Q: What is the target, and where does the binder sit?

A: The target is an ArsR family transcriptional regulator, possibly just one domain of it. The binder, a nanobody, sits across a helical stretch and neighbouring strands and loops. All structures are computed, and each effect on binding is a judgement drawn from the modelled interface, not a measurement.

Q: The target sequence is: MHKIEIVKKDGKKVTYDLTPSAKVAFEAEFKTGWRKRLGELQMESDLWWFAWRLEKDAGKTDLAFGDEYINQYSDVDLVYDSKNG

The starting nanobody is: QVQLVESGGGLVQAGGSLRLSCAASGSIFSRHNMGWYRQAPGKQRDFLAVINLWWYTKYADSVKGRFTISRDNAKNTAYLQMNSLKVEDTAVYYCAAIRFGRVEPDYWGQGTQVTVSS

The two are predicted to dock like this:
Amino acid sequence: MHKIEIVKKDGKKVTYDLTPSAKVAFEAEFKTGWRKRLGELQMESDLWWFAWRLEKDAGKTDLAFGDEYINQYSDVDLVYDSKNG
Amino acid sequence: QVQLVESGGGLVQAGGSLRLSCAASGSIFSRHNMGWYRQAPGKQRDFLAVINLWWYTKYADSVKGRFTISRDNAKNTAYLQMNSLKVEDTAVYYCAAIRFGRVEPDYWGQGTQVTVSS
């Protein structure tokens, strides 16, 4: 399962599954396949966009995507969990 | 402490095949694109192939169609299948782990020698 991991300023981590709906929303926003765009461009801002969208979908933020949202955190990663869940 | 370990190098005749393996820790493998590079004597280290966390791949033109990169996330191992080997493929082959969005690898293996004889 692909996951987005965000790191809070105190070093604690929060993870979200990279859901089908977040992938579809990303593709509608950027007009390209999420696998292709992430693979070709390798833009960290795309990981922040996923983090933001997943938190918005979970009711964890009312902020628009941008610096105010991103500046709440210290880091973001894409992680693959090979364990069947 | 060695973080990436290549294996499977050796001597092979031209036209032959070889499969290289790269074992990594789970913490590296779960977060990194995996790549293969090579360096022939007196030359710079050249990119060959990369595979990301969702199996998107890129290849150097010199090896496209002959080499195949793969990854097995359950075994924390990346592979390079090398077919139709040529004498000019003779080099030390390196595994690399590259974090998303970075140009330079975080980790390199120690390298494994591949020698292709005519």

Numbering each chain sequentially, with no antibody scheme, what touches what?

A: The binder's CDR1 meets the target's strands around Glu5, Val79 and Tyr80. CDR2 lies against His2, Leu78 to Tyr80, and the helix from Trp34 to Glu40. CDR3 reaches Leu38, Gln42, Met43 and Leu47, as well as Asp75 and Asp77.

Q: The first trial combines R31G and N33F in CDR1. Does the binder attach better?

A: No, it is predicted to attach far less well. The binder's Arg31 forms salt bridges with the target's Glu5 and Asp77 and rests on Val79, while its Asn33 hydrogen-bonds to Gln42. Glycine and phenylalanine can supply neither polar side-chain interaction, but the mutant has no reliable pose, and the two effects cannot be separated.

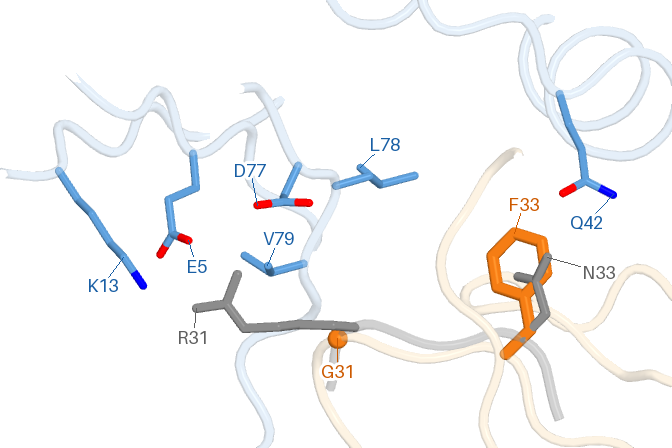
R31G and N33F near the target's Glu5, Gln42, Asp77 and Val79, with old side chains gray, new ones orange and target residues blue. The close-ups each come from a single predicted structure, whose polar contacts are dashed; the text goes by what most predictions agree on, which may be fewer bonds.

Q: With F100Y and G101Q in CDR3, is binding more or less avid?

A: Less avid, in the prediction. The binder's Tyr100 keeps phenylalanine's contacts with the target's Leu38, Gln42, Met43 and Leu47, adding a hydrogen bond to the Met43 backbone. Gln101 retains glycine's backbone bond to Gln42 and presses on Gln42 and Glu44. The binder's Leu53 loses Tyr80, but the contacts do not clearly explain the decline.

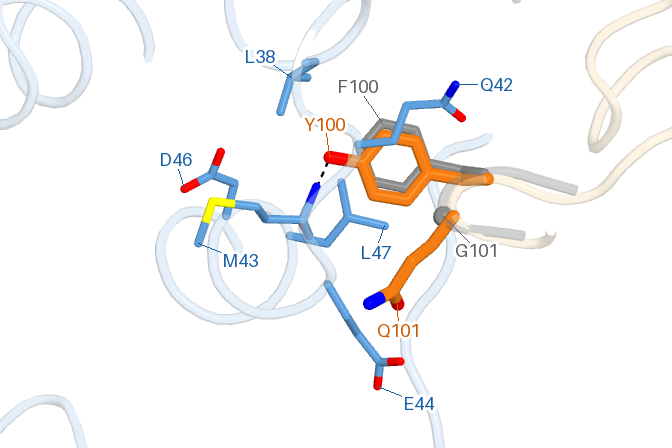
F100Y and G101Q beside the target's Leu38, Gln42, Met43, Glu44 and Leu47.

Q: What is the expected effect of S30I in CDR1?

A: Essentially none. The binder's Ser30 hydrogen-bonds to the target's Tyr80, backbone to backbone, and isoleucine does the same.

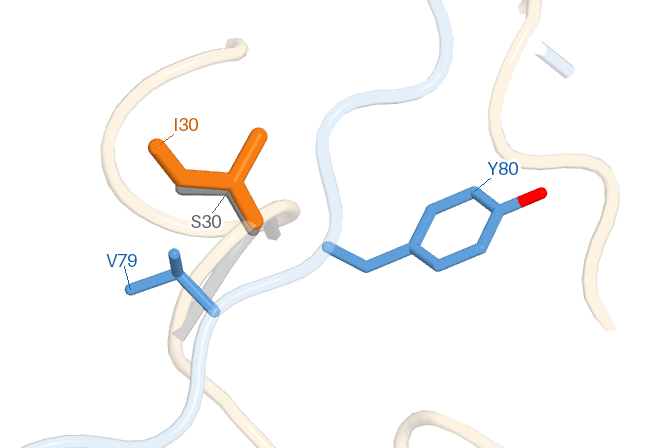
S30I beside the target's Val79 and Tyr80.

Q: How does R31V stack up against the running best?

A: It is predicted to fall behind. No dependable pose emerges, but valine cannot replace arginine's salt bridges to the target's Glu5 and Asp77. This single mutation suggests that a long, polar side chain matters here.

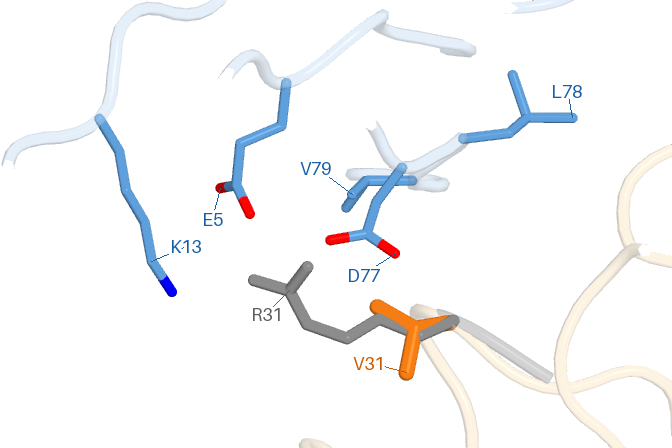
R31V near the target's Glu5, Lys13, Asp77 and Val79.

Q: Does G101A make the binder attach better?

A: No, predicted attachment is about as before. Alanine preserves the backbone bond to the target's Gln42 and adds a contact with Glu44, so a methyl group seems to fit without helping.

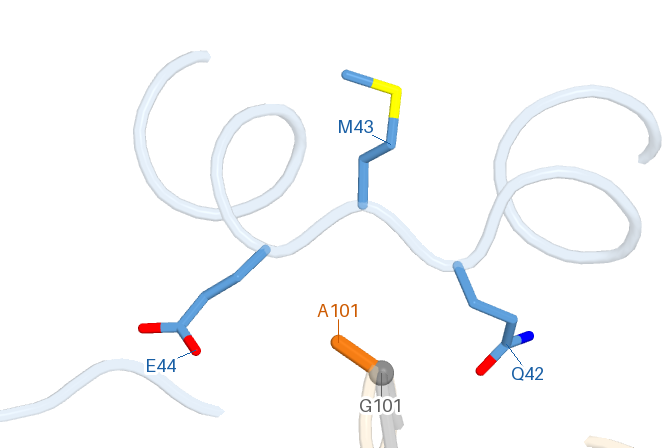
G101A beside the target's Gln42, Met43 and Glu44.

Q: Does the G101E variant bind more or less avidly?

A: Less avidly, by prediction. Its pose is too uncertain to show what becomes of the bond to Gln42. Glutamate may be repelled by the target's nearby Glu44, or may simply be too long.

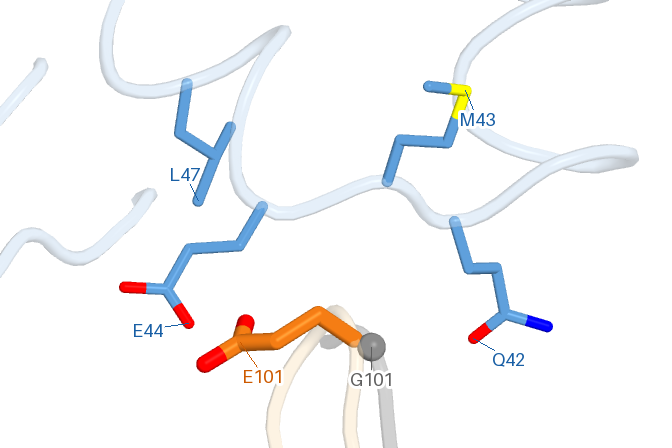
G101E near the target's Gln42, Met43, Glu44 and Leu47.

Q: What should R31Y with G101P do to binding?

A: The pair is expected to have little effect. The binder's Tyr31 trades arginine's salt bridges for a hydrogen bond to the target's Glu5, and lies against Glu5 and Val79. Pro101 touches Glu44 but, having no backbone NH, drops the bond to Gln42. Elsewhere, the binder's Ser30 gains a bond to the Tyr80 backbone and Trp55 meets His2, while the Asn33–Gln42, Leu53–Tyr80 and Arg99–Asp75 binder–target contacts vanish. Gains and losses may cancel.

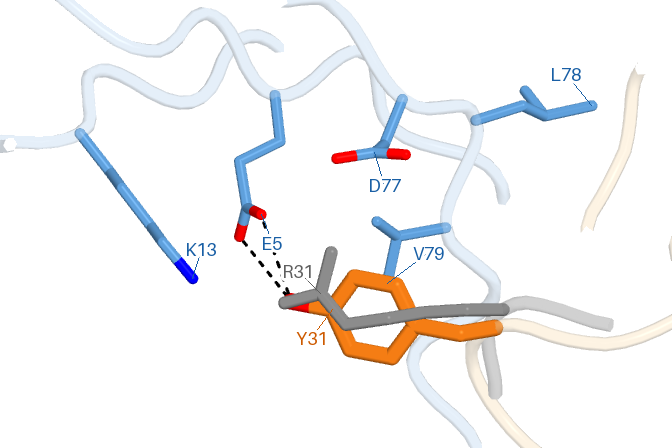
R31Y near the target's Glu5, Lys13, Asp77 and Val79.

Q: Where does S30A stand against the running best?

A: Roughly level in predicted binding. The backbone bond to the target's Tyr80 survives, so serine's hydroxyl appears dispensable.

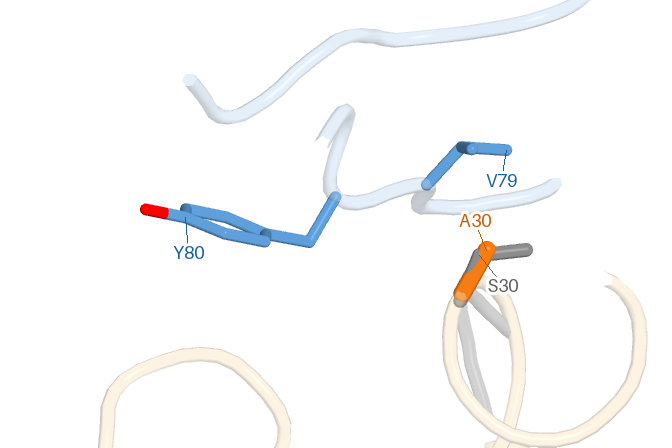
S30A beside the target's Val79 and Tyr80.

Q: After W54E in CDR2, does the binder attach better?

A: Yes, it is predicted to attach far better, and this becomes the running best. The binder's Trp54 lies against the target's His2, Trp34, Arg35, Leu38 and Leu78 and bonds to the Arg35 backbone. Glu54 instead touches His2 and Tyr80 and forms a salt bridge with Arg35. The binder's Phe100 gains Leu78, while Leu53 loses its backbone bond to His2, Trp55 leaves Tyr80 and Tyr56 leaves Lys36. The charge pair may help, or tryptophan may be too bulky for the loop to settle.

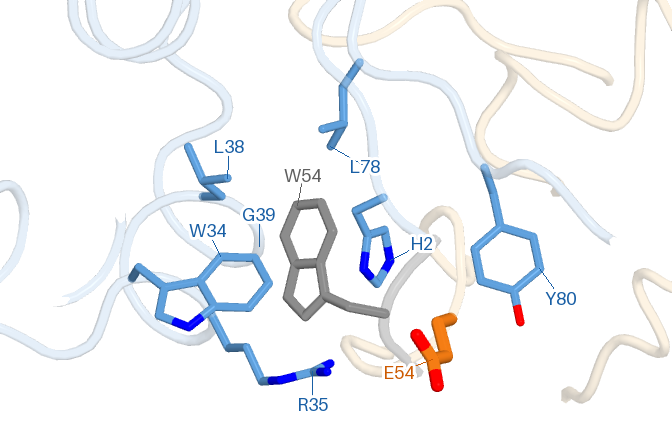
W54E among the target's His2, Trp34, Arg35, Leu38, Leu78 and Tyr80.

Q: On that design, do E54V and R99G give more or less avid binding?

A: More avid, in the prediction, and both are carried forward. Val54 gives up the salt bridge and nestles against the target's His2, Trp34, Arg35 and Leu38. In CDR3, Gly99 makes no lasting contact, whereas arginine pairs with Asp75 and Asp77. The binder's Asn52 now bonds to the Gly39 backbone, Leu53 regains His2 but loses Tyr80, Trp55 returns to Tyr80, and Arg31 loses Asp77. Neither mutation can take sole credit, but these salt bridges appear unnecessary, which favors size over charge as the explanation at position 54.

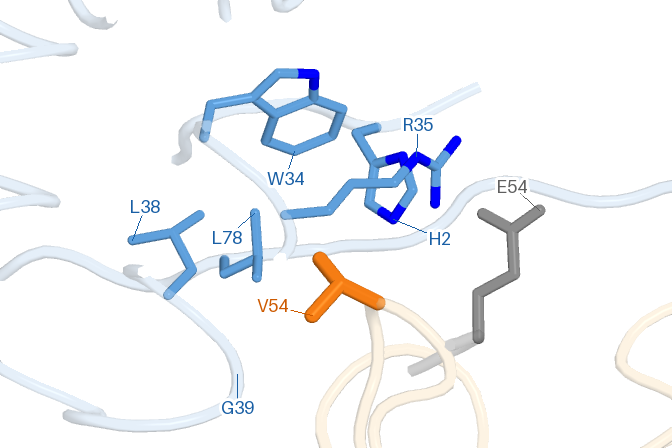
E54V near the target's His2, Trp34, Arg35 and Leu38, with the old binder overlaid on the new pose.

Q: What is expected from S30I together with F100I?

A: They are expected to diminish binding. The binder's Ile30 keeps its backbone bond and leans on the target's Val79 and Tyr80, while Arg31 loses Val79. Ile100 holds Gln42, Leu47 and Leu78 but misses phenylalanine's contact with Met43, and Gly101 now bonds to the Gln42 backbone. Since S30I alone is neutral on the starting design, F100I is the likelier cause, though it is not isolated.

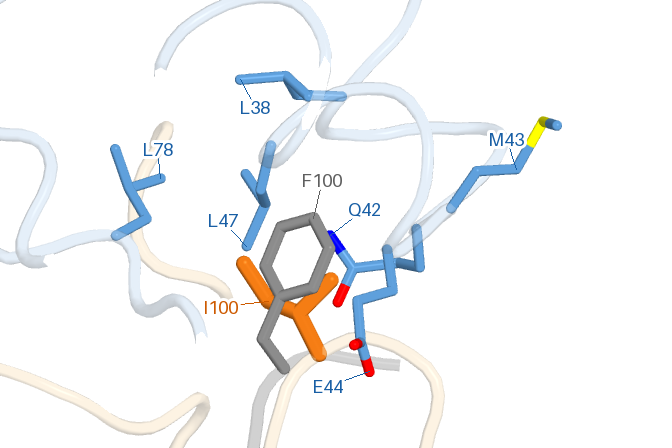
F100I among the target's Gln42, Met43, Leu47 and Leu78.

Q: How does R31T compare with the running best?

A: Its predicted binding is behind. Threonine still touches the target's Val79 and escapes arginine's closeness to the like-charged Lys13, but loses the salt bridge to Glu5. Like valine, it is probably too short to reach that acid.

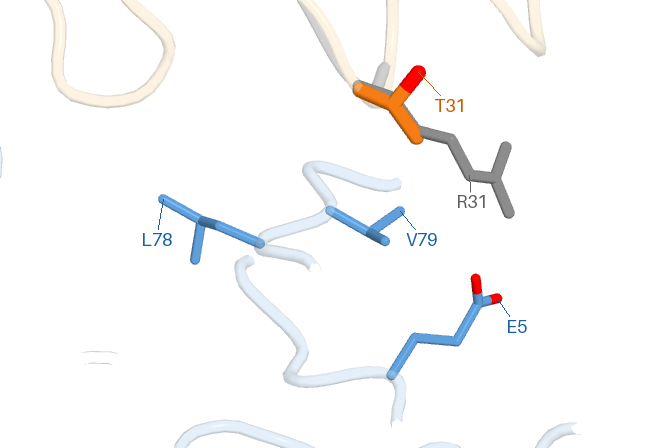
R31T near the target's Glu5, Leu78 and Val79.

Q: Does the binder attach better with R31N and V54P?

A: No, it is predicted to attach far less well, with no trustworthy pose. Asparagine cannot reproduce arginine's salt bridge to the target's Glu5, and proline may distort CDR2 where valine meets His2, Trp34, Arg35 and Leu38. Either or both could be responsible.

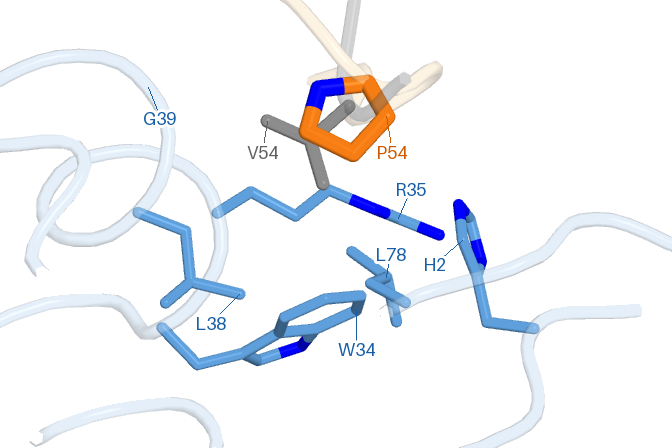
V54P near the target's His2, Trp34, Arg35 and Leu38.

Q: Is the N52L variant, in CDR2, a more or less avid binder?

A: Less avid, as modelled. Leucine rests on the target's Gly39 and Gln42 but cannot make asparagine's hydrogen bond to the Gly39 backbone. The binder's Val54 loses His2 and Trp34, Trp55 gains His2, and Tyr56 moves from Glu40 toward Arg35 and Lys36. That bond may hold the loop in register.

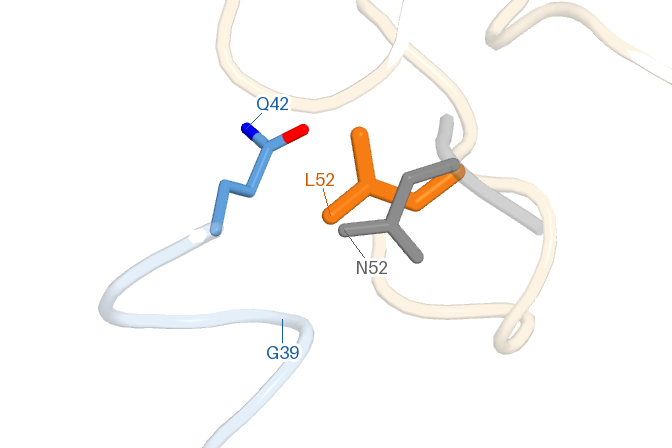
N52L beside the target's Gly39 and Gln42.

Q: What effect should V54L have?

A: It is expected to enhance binding, and becomes the running best. Leucine keeps valine's contacts with the target's His2, Trp34, Arg35 and Leu38 and extends to Gly39. The binder's Asn52 also gains Gln42, and Tyr56 regains Lys36. One more carbon seems to fill this largely hydrophobic patch without tryptophan's bulk.

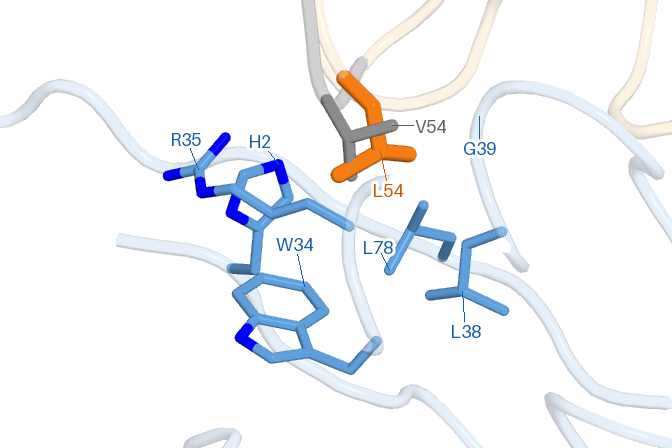
V54L among the target's His2, Trp34, Arg35, Leu38 and Gly39.

Q: How does F100L measure up to the running best?

A: Far behind in predicted binding. Leucine keeps the target's Gln42 and Leu47 but loses Met43 and Leu78, and the binder's Gly101 loses its bond to Gln42. Arg31 moves away from Lys13, with no evident rescue. The broad aromatic ring probably spans this surface as a smaller aliphatic group cannot.

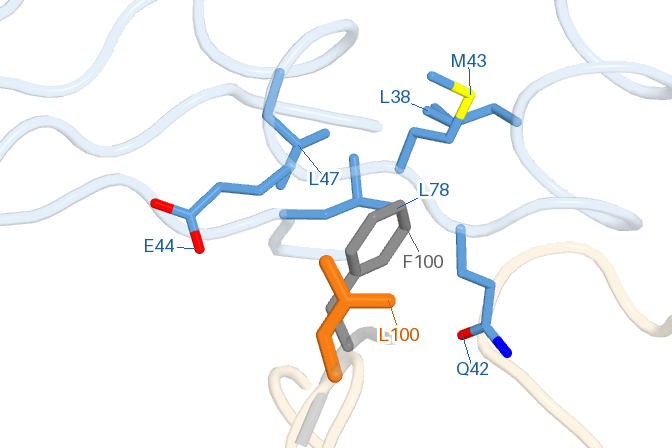
F100L among the target's Gln42, Met43, Leu47 and Leu78.

Q: Does S30A improve attachment on this running best?

A: No, it is predicted to stay about the same. Again the bond to the target's Tyr80 needs only the backbone.

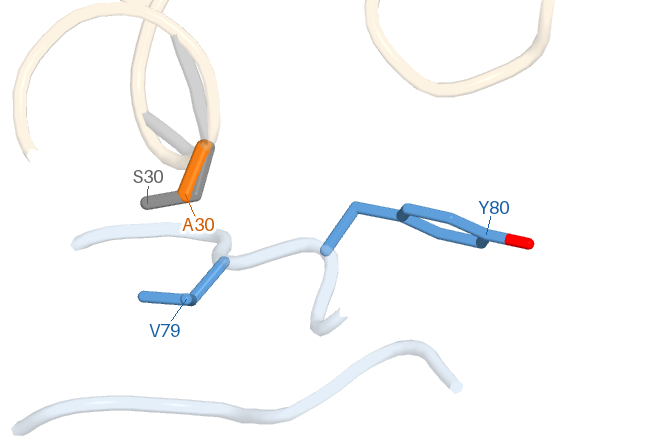
S30A next to the target's Val79 and Tyr80.

Q: Which design is best overall?

A: The one carrying W54L and R99G relative to the start. It is predicted to bind far better than the starting nanobody, with a confidently modelled interface.

Its sequence is: QVQLVESGGGLVQAGGSLRLSCAASGSIFSRHNMGWYRQAPGKQRDFLAVINLLWYTKYADSVKGRFTISRDNAKNTAYLQMNSLKVEDTAVYYCAAIGFGRVEPDYWGQGTQVTVSS

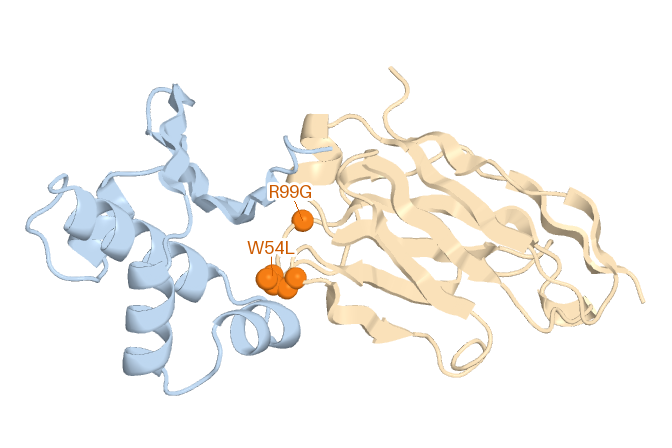
The final complex, with the target pale blue, the binder pale orange and side chains that differ from the start as orange spheres.

Q: What does this target want from a binder?

A: The predictions favor a medium-sized hydrophobic residue, best of all leucine, at binder position 54, against the target's His2 and helix. They favor phenylalanine at 100, spanning Gln42, Met43, Leu47 and Leu78, and asparagine at 52, bonding to the Gly39 backbone. Position 31 appears to need a long side chain that engages Glu5: arginine serves, and tyrosine may, though it is seen only alongside another mutation.

Position 101 suits glycine or alanine, position 30 accepts serine, alanine or isoleucine, and Arg99 appears dispensable. The binder's Asn33, Leu53, Trp55, Tyr56 and framework Asn73 also contact the target, but none is varied alone.

The predictions argue against short side chains at 31, leucine at 52, tryptophan at 54, smaller aliphatic residues at 100 and glutamate at 101. Added contacts or salt bridges do not by themselves mean stronger predicted binding; fit at these few positions seems to matter more.